# Nanobody substitutions at the surface of a Trp-rich protein

A tryptophan on one of the target's strands marks this binding site, along with several other hydrophobic residues and a pair of aspartates. The target is a TIGR02450 family Trp-rich protein from Betaproteobacteria, and the binder is a 120-residue nanobody (VHH).

Target sequence: MNPLNPKKLLLTKWTAVTPVAKQKHFLVSRVVQPDLPTDPIELVELEAVFSKATQIMPWRDLQDEGVWKQGWV

Starting binder sequence: QLQLVESGGGLVQAGGSLRLSCTASGFSKYMGWFRQGPGKEREFVASISVRDGSPYYADSVKGRFTISRDNAKNTLYLQMNSLKSEDTAVYYCAAGPFLYTKDAEWWEYWGKGTRVTVSS

Co-folded model of the target and the binder:
């Protein structure tokens, strides 16, 4: 599991190891702001590249290398 | 294959409370609840990350509904408080690859649903 910095995730490219809804390539389209500015960042929004559908997930789940690879591969 | 079985639906008066349960036969990273009211499309209610417990709620239920999970029982709960007639629906347990997406097609596994009726 590689460490990630949620402040640097915006516009990073990701590949689902197993395609999700027939889609494999995703982009972090937004880092979701917490309700209080002192709270840690918990969530990111991913955009599926071809459909442009957006989904939300905890950024820490991108650290699971069995599910996500960095880059579009 | 992941099997999802809902329970806890029933008839309840407006302003009342009800707790739904969903037992899973296996593991999924994200679980949640959808509902479908009479003449309406299925809509997202709430979801939770199994790994870290992060919840996500539809605006219509924030502050009234609480999603939770019991790891030992592999069971998802939805605590519904301050129920309104518009909460009347069949409630479905779902599991999928993301914490939230508005499109139900991204959710891979579904239960058969449990009916909730809120009377005035």
């Amino acid at each position: 599991m590689n460490p990630l910095n949620p402040k640097k995730l915006l516009l990073t490219k990701w590949t689902a190891v197993t395609p999700v809804a027939k889609q494999k390539h995703f982009l972090v389209s937004r880092v979701v702001q917490p309700d209080l500015p002192t709270d840690p960042i918990e969530l990111v929004e991913l955009e599926a590249v071809f459909s442009k559908a957006t989904q939300i997930m905890p950024w820490r789940d991108l650290q699971d290398e069995g599910v996500w690879k960095q880059g579009w591969v | 294959q992941l099997q999802l079985v809902e329970s806890g639906g029933g008839l309840v008066q407006a302003g009342g409370s009800l707790r739904l349960s969903c037992t899973a036969s296996g593991f999924s990273k994200y679980m949640g609840w959808f509902r479908q009211g009479p003449g309406k499309e299925r809509e997202f209610v709430a979801s939770i990350s199994v790994r870290d417990g992060s919840p996500y709620y539809a605006d219509s239920v924030k502050g009234r509904f609480t999603i939770s999970r019991d790891n030992a029982k592999n069971t998802l709960y939805l605590q519904m408080n301050s129920l309104k007639s518009e909460d009347t629906a069949v409630y479905y347990c779902a599991a999928g690859p993301f914490l939230y997406t508005k499109d139900a097609e991204w959710w891979e596994y579904w239960g058969k649903g449990t009916r909730v009726t809120v009377s005035s």

All structures here are modeled, and every statement about binding is a prediction drawn from them, not a measurement. Numbering runs sequentially along each chain, without antibody conventions. Each round makes one or more binder substitutions in the parent sequence, the best design so far, and is judged against it.

1. The substitution p.Tyr100Ser replaces a tyrosine that rests against target Ile56 and shares a backbone hydrogen bond with it. The result is a large predicted loss, and the parent sequence stays. The variant has no reliable placement on the target. Serine keeps the same backbone groups, so the missing ring is the likely cause.

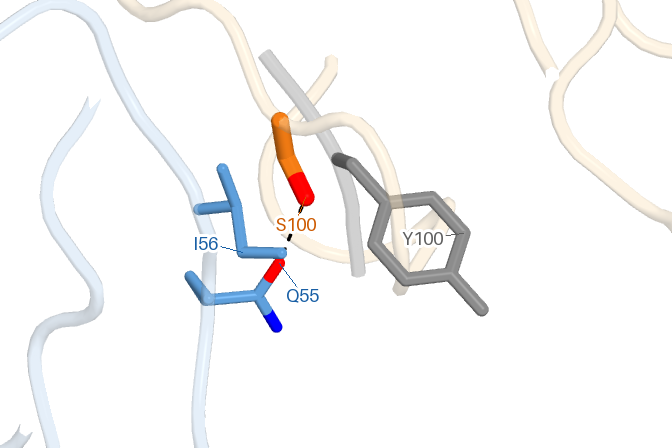
Binder p.Tyr100Ser, with the old side chain in gray, the new one in orange, and target Gln55 and Ile56 in blue. Each close-up shows one of several predicted models, with close polar atoms joined by dashes; the description keeps to bonds found in a majority of the models.

2. With p.Arg51Ser, the binder exchanges an arginine that forms a salt bridge with target Asp61. Predicted binding is essentially unchanged, and the substitution is not kept. Serine only grazes that aspartate. The bridge may be worth little here, as often happens when water competes for both charges.

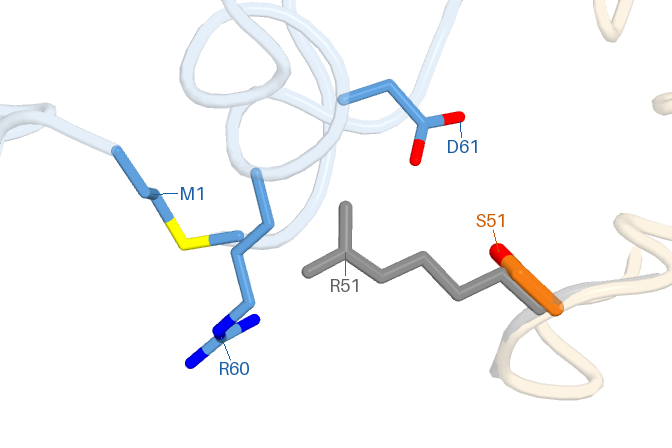
Binder p.Arg51Ser with target Met1, Arg60 and Asp61.

3. This round combines p.Arg51Ser with p.Glu108Ala. The arginine pairs with target Asp61, while the glutamate has no consistent target partner. Computed binding goes down sharply, leaving no trustworthy bound structure. Since p.Arg51Ser alone is neutral, suspicion falls on p.Glu108Ala, by itself or in combination, though the contacts do not explain why.

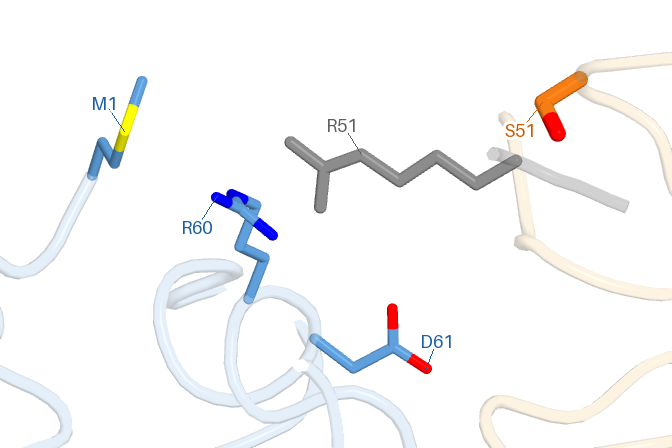
The p.Arg51Ser substitution beside target Met1, Arg60 and Asp61.

4. Two aromatic residues change in p.Phe98Val and p.Tyr100Ser. Binder Phe98 nestles among target Val20, Phe26, Gln55, Met57 and Trp68, and binder Tyr100 lies against target Ile56. By the model, the variant is far less likely to bind, and its contacts are uncertain. Because p.Tyr100Ser is already damaging alone, the valine's effect cannot be separated out.

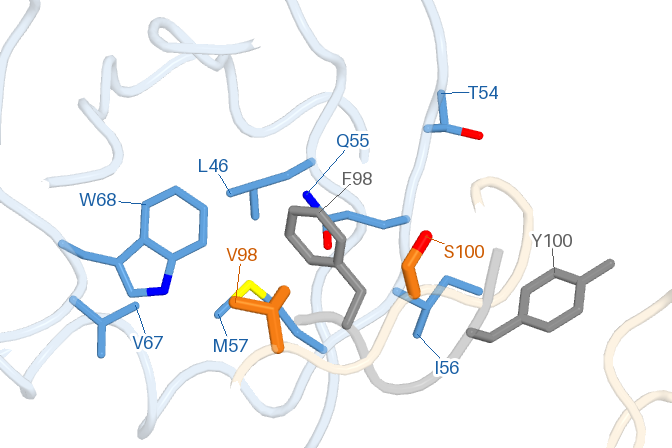
Binder p.Phe98Val and p.Tyr100Ser with target residues including Gln55, Ile56, Met57 and Trp68.

5. In p.Arg51Pro, proline takes the place of the arginine bridging to target Asp61. Predicted binding is weaker, and no dependable complex emerges. Serine is tolerated here, so lost charge is an unlikely explanation. More plausibly, proline's restricted backbone and lack of an amide hydrogen disturb the loop.

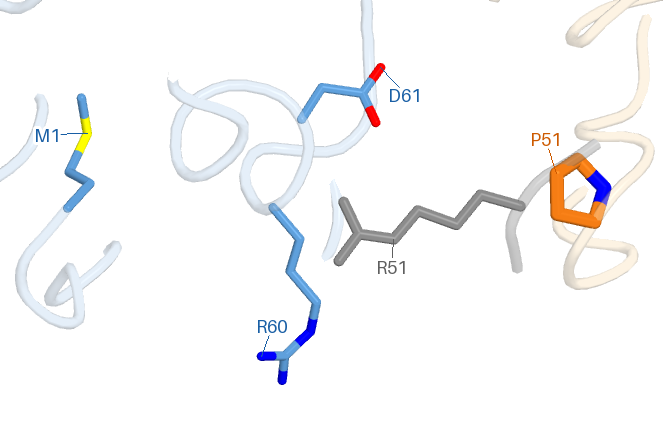
Binder p.Arg51Pro near target Met1, Arg60 and Asp61.

6. Next, p.Leu99Asp alters a leucine that touches target Pro58 and hydrogen-bonds, backbone to backbone, with target Ile56. The change is predicted to destabilize the complex severely. New contacts cannot be assigned, but a carboxylate would probably pay heavily for shedding water in these largely nonpolar surroundings.

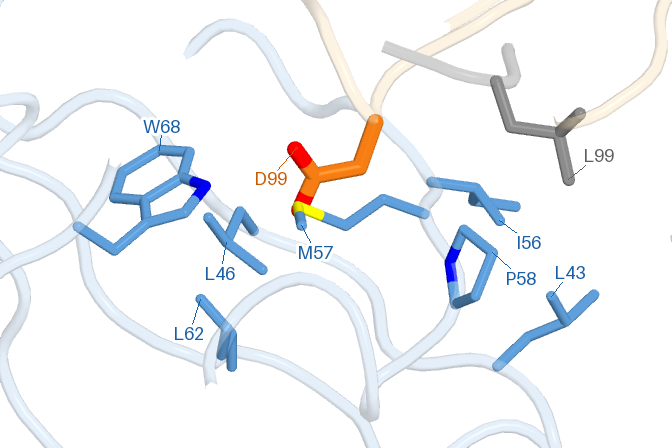
Binder p.Leu99Asp overlaid on the earlier design's pose, with target residues including Ile56, Met57 and Pro58.

7. The substitution p.Lys29Arg swaps one positive residue for another where the binder forms a salt bridge with target Asp64. Computed binding goes up, and this variant becomes the parent sequence. Arginine keeps the bridge and also leans on target Val67. Its longer reach and broad guanidinium group likely let it serve both partners.

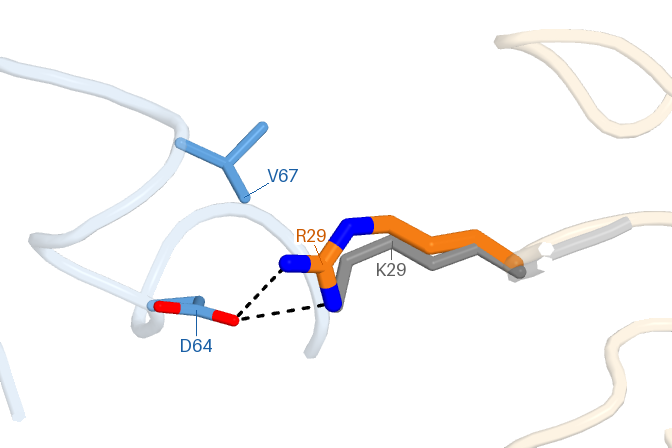
Binder p.Lys29Arg with target Asp64 and Val67.

8. Here p.Arg29Asn accompanies p.Phe98Ile. The arginine engages target Asp64 and Val67, and the phenylalanine occupies the patch around target Trp68. Predicted binding is much weaker, with no convincing bound arrangement. Asparagine lacks charge and reach, and branched isoleucine cannot copy a flat ring, so either could be responsible.

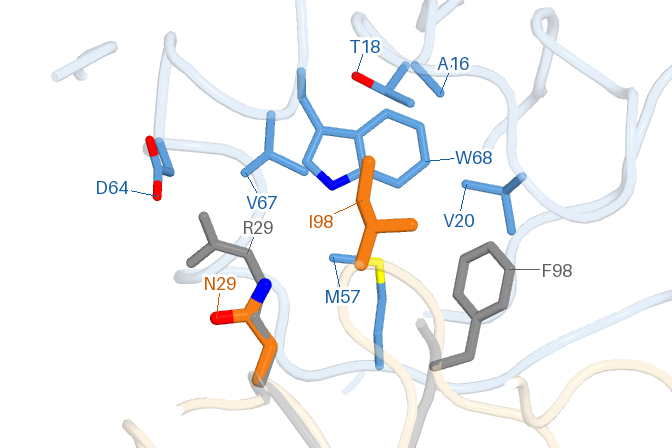
Binder p.Arg29Asn and p.Phe98Ile overlaid on the earlier design's pose, with target residues including Val20, Asp64, Val67 and Trp68.

9. The pair p.Arg29Trp and p.Tyr56Ile changes the arginine at target Asp64 and Val67, plus a binder tyrosine lying across target Leu43 and Ile56. A large predicted loss follows, and the binder's position becomes uncertain. Both replacements are hydrophobic, which suggests that greasy surface alone cannot stand in for the original charge or shape.

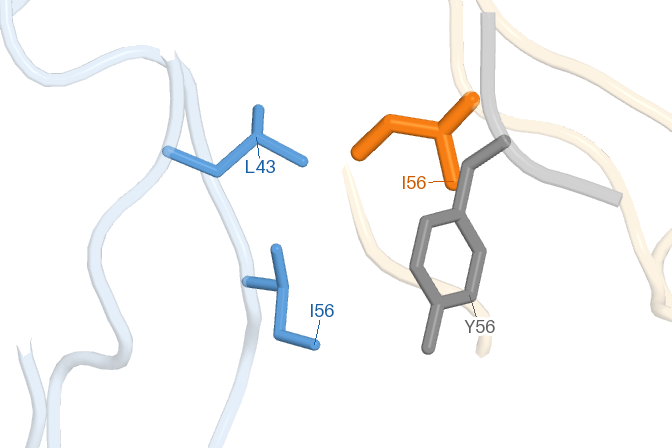
Binder p.Tyr56Ile with target Leu43 and Ile56.

10. This round makes p.Tyr30Lys and p.Phe98His. Binder Tyr30 contacts target Pro58 and hydrogen-bonds to target Asp61, while binder Phe98 sits in its hydrophobic patch. Computed binding drops steeply, and no contacts can be trusted. Lysine's lack of a ring and histidine's polarity are both plausible causes.

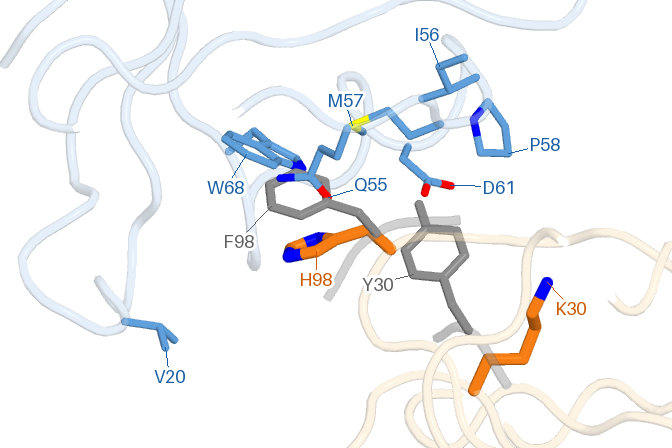
Binder p.Tyr30Lys and p.Phe98His with target residues including Val20, Pro58, Asp61 and Trp68.

11. On its own, p.Tyr30Arg replaces the same tyrosine beside target Pro58 and Asp61. The model finds this variant much less likely to bind and cannot place it reliably. Although arginine could in principle pair with the aspartate, the position seems to prefer a rigid ring tipped with a hydroxyl.

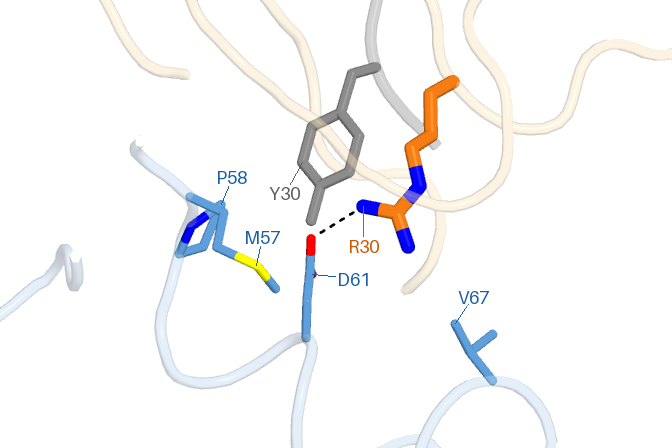
Binder p.Tyr30Arg with target Met57, Pro58, Asp61 and Val67.

12. Together, p.Arg29Gln and p.Pro97Leu alter the arginine at target Asp64 and Val67 and a proline touching target Val20. They are predicted to destabilize the complex greatly, leaving its geometry unresolved. Glutamine cannot form a salt bridge, and leucine may loosen the loop carrying binder Phe98, but neither effect is isolated.

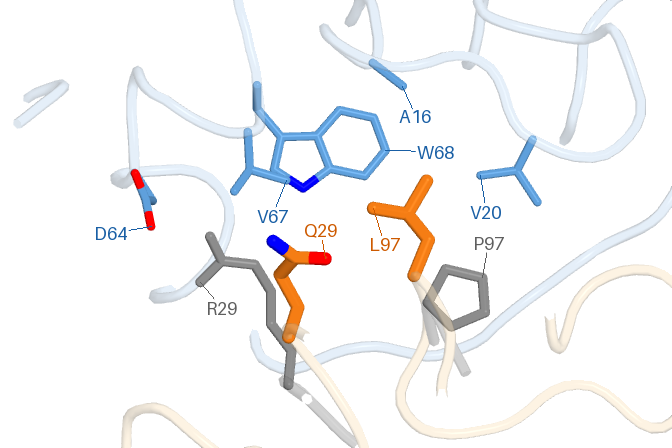
Binder p.Arg29Gln and p.Pro97Leu with target residues including Val20, Asp64 and Val67.

13. The substitution p.Asp52Ser changes a binder aspartate that only brushes target Pro58. Predicted binding is stronger, so the serine joins Arg29 in the parent sequence. It touches target Pro58 and Asp61 lightly, but other contacts shift. Binder Tyr30 now presses against target Asp61, binder Ser49 hydrogen-bonds to it, and binder Arg51 reaches target Asp64. Meanwhile, binder Trp106 leaves target Phe26 and Ala48. Removing a negative charge near the target's aspartates probably relieves repulsion and lets neighboring residues settle in.

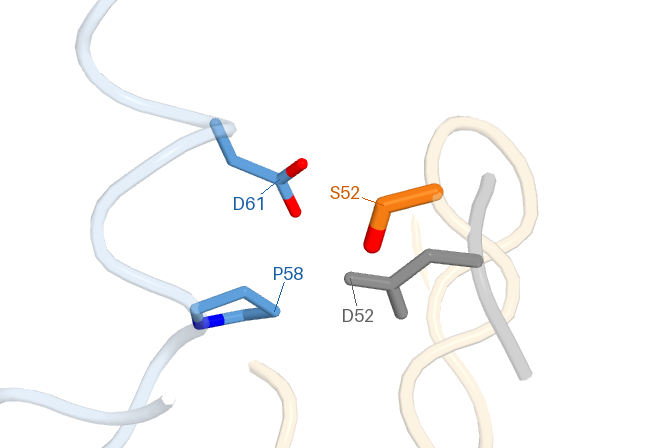
Binder p.Asp52Ser with target Pro58 and Asp61.

14. Next come p.Pro55Thr and p.Trp106Gly. The proline has no lasting target contact, whereas the tryptophan covers target Val20, Ala21, Ala53 and Gln55. The outcome is a predicted gain, and both substitutions enter the parent sequence. Neither new residue consistently touches the target, so contacts do not explain it. Either change might ease strain in the binder's loops.

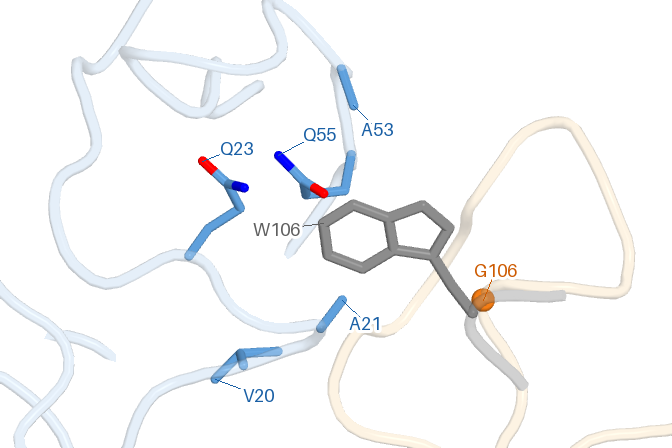
Binder p.Trp106Gly with target Val20, Ala21, Gln23, Ala53 and Gln55.

15. With p.Tyr100Gly, the change falls on the tyrosine that meets target Ile56 through packing and a backbone hydrogen bond. Computed binding falls a long way, and no credible complex remains. As with serine, losing the ring is the likely problem, and glycine's flexibility may further unsettle the backbone pairing.

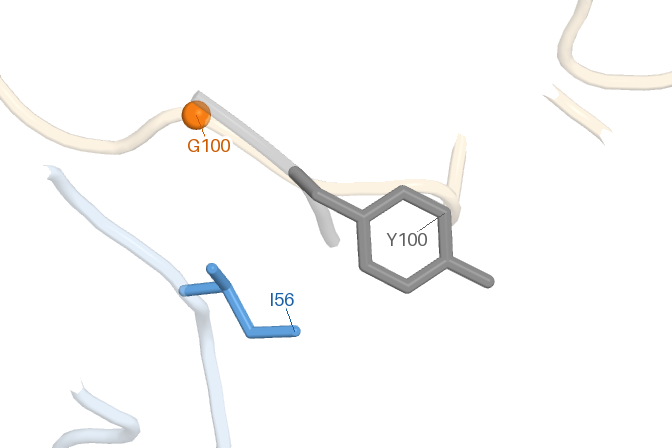
Binder p.Tyr100Gly overlaid on the earlier design's pose, with target Ile56.

16. This round joins p.Arg51His to p.Leu99Ile. In the current parent sequence, the arginine lies against target Asp64 and forms a salt bridge with it, while the leucine meets target Ile56 and Pro58. Predicted binding is far weaker, and the new contacts are unknown. Histidine may fail to maintain the bridge, or isoleucine's branching near the backbone may spoil the fit.

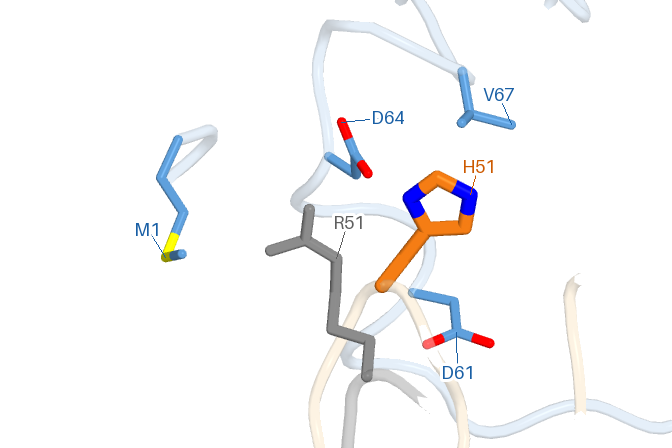
Binder p.Arg51His with target Met1, Asp61, Asp64 and Val67.

17. The substitutions p.Arg29Gly and p.Tyr100Phe replace an arginine that now contacts only target Val67 and the tyrosine at target Ile56. They bring a large predicted loss, with no well-defined placement, and are not kept. Phenylalanine preserves the ring, so the cause may be the missing hydroxyl, the missing arginine side chain, or both.

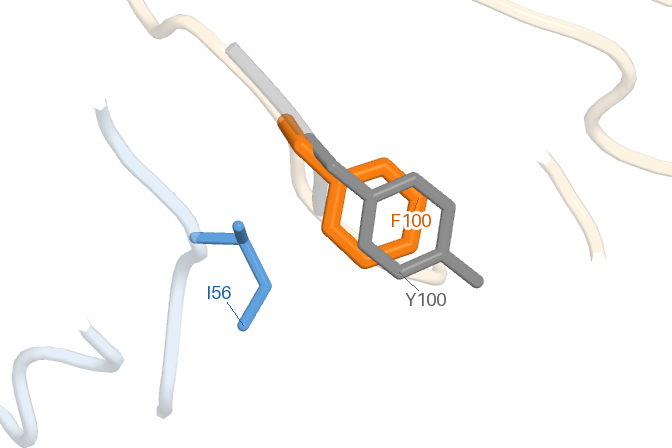
Binder p.Tyr100Phe with target Ile56.

The best design overall comes from round 14 and carries p.Lys29Arg, p.Asp52Ser, p.Pro55Thr and p.Trp106Gly. Its predicted binding is far stronger than that of the starting design, and its interface is modeled with confidence.

Final binder sequence: QLQLVESGGGLVQAGGSLRLSCTASGFSRYMGWFRQGPGKEREFVASISVRSGSTYYADSVKGRFTISRDNAKNTLYLQMNSLKSEDTAVYYCAAGPFLYTKDAEGWEYWGKGTRVTVSS

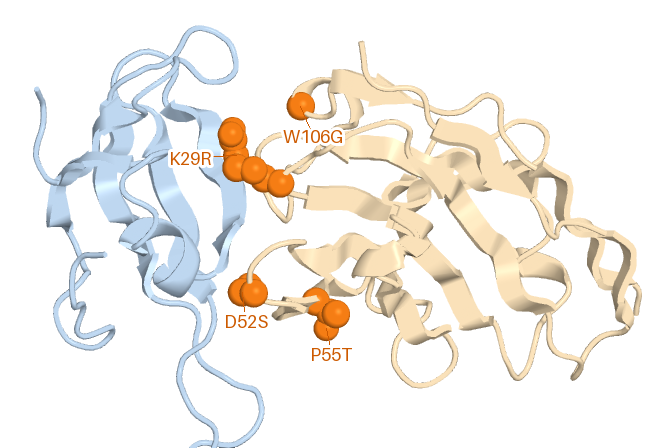
The whole final complex, with the target in pale blue, the binder in pale orange, and side chains that differ from the start as orange spheres.

For this target, the predictions favor a binder that pairs its backbone with the strand at target Ile56 and surrounds that pairing with nonpolar side chains. Binder Leu99 and Tyr100 supply the backbone hydrogen bonds, and single substitutions support a hydrophobic residue at 99 and a ring at 100. Binder Phe98 fills the patch at target Trp68, binder Pro97 meets target Val20, and binder Tyr56 covers target Leu43 and Ile56. These three look worth keeping, although they are only ever changed in pairs of substitutions.

Toward target Asp61 and Asp64, the predictions favor hydrogen-bond donors and well-placed positive charge. On the binder, that means tyrosine at 30, small neutral serines at 49 and 52, and arginine at 29, which ends up against target Val67. Binder Arg51 provides the final salt bridge to target Asp64, although serine can replace it in the starting design. A bulky residue at binder position 106 appears unnecessary, at least alongside Thr55. The choices to avoid, by the model, are aspartate at binder position 52 or 99, arginine at 30, proline at 51 and a tiny side chain at 100. Replacing binder Glu108 also calls for caution, despite its lack of a regular partner on the target.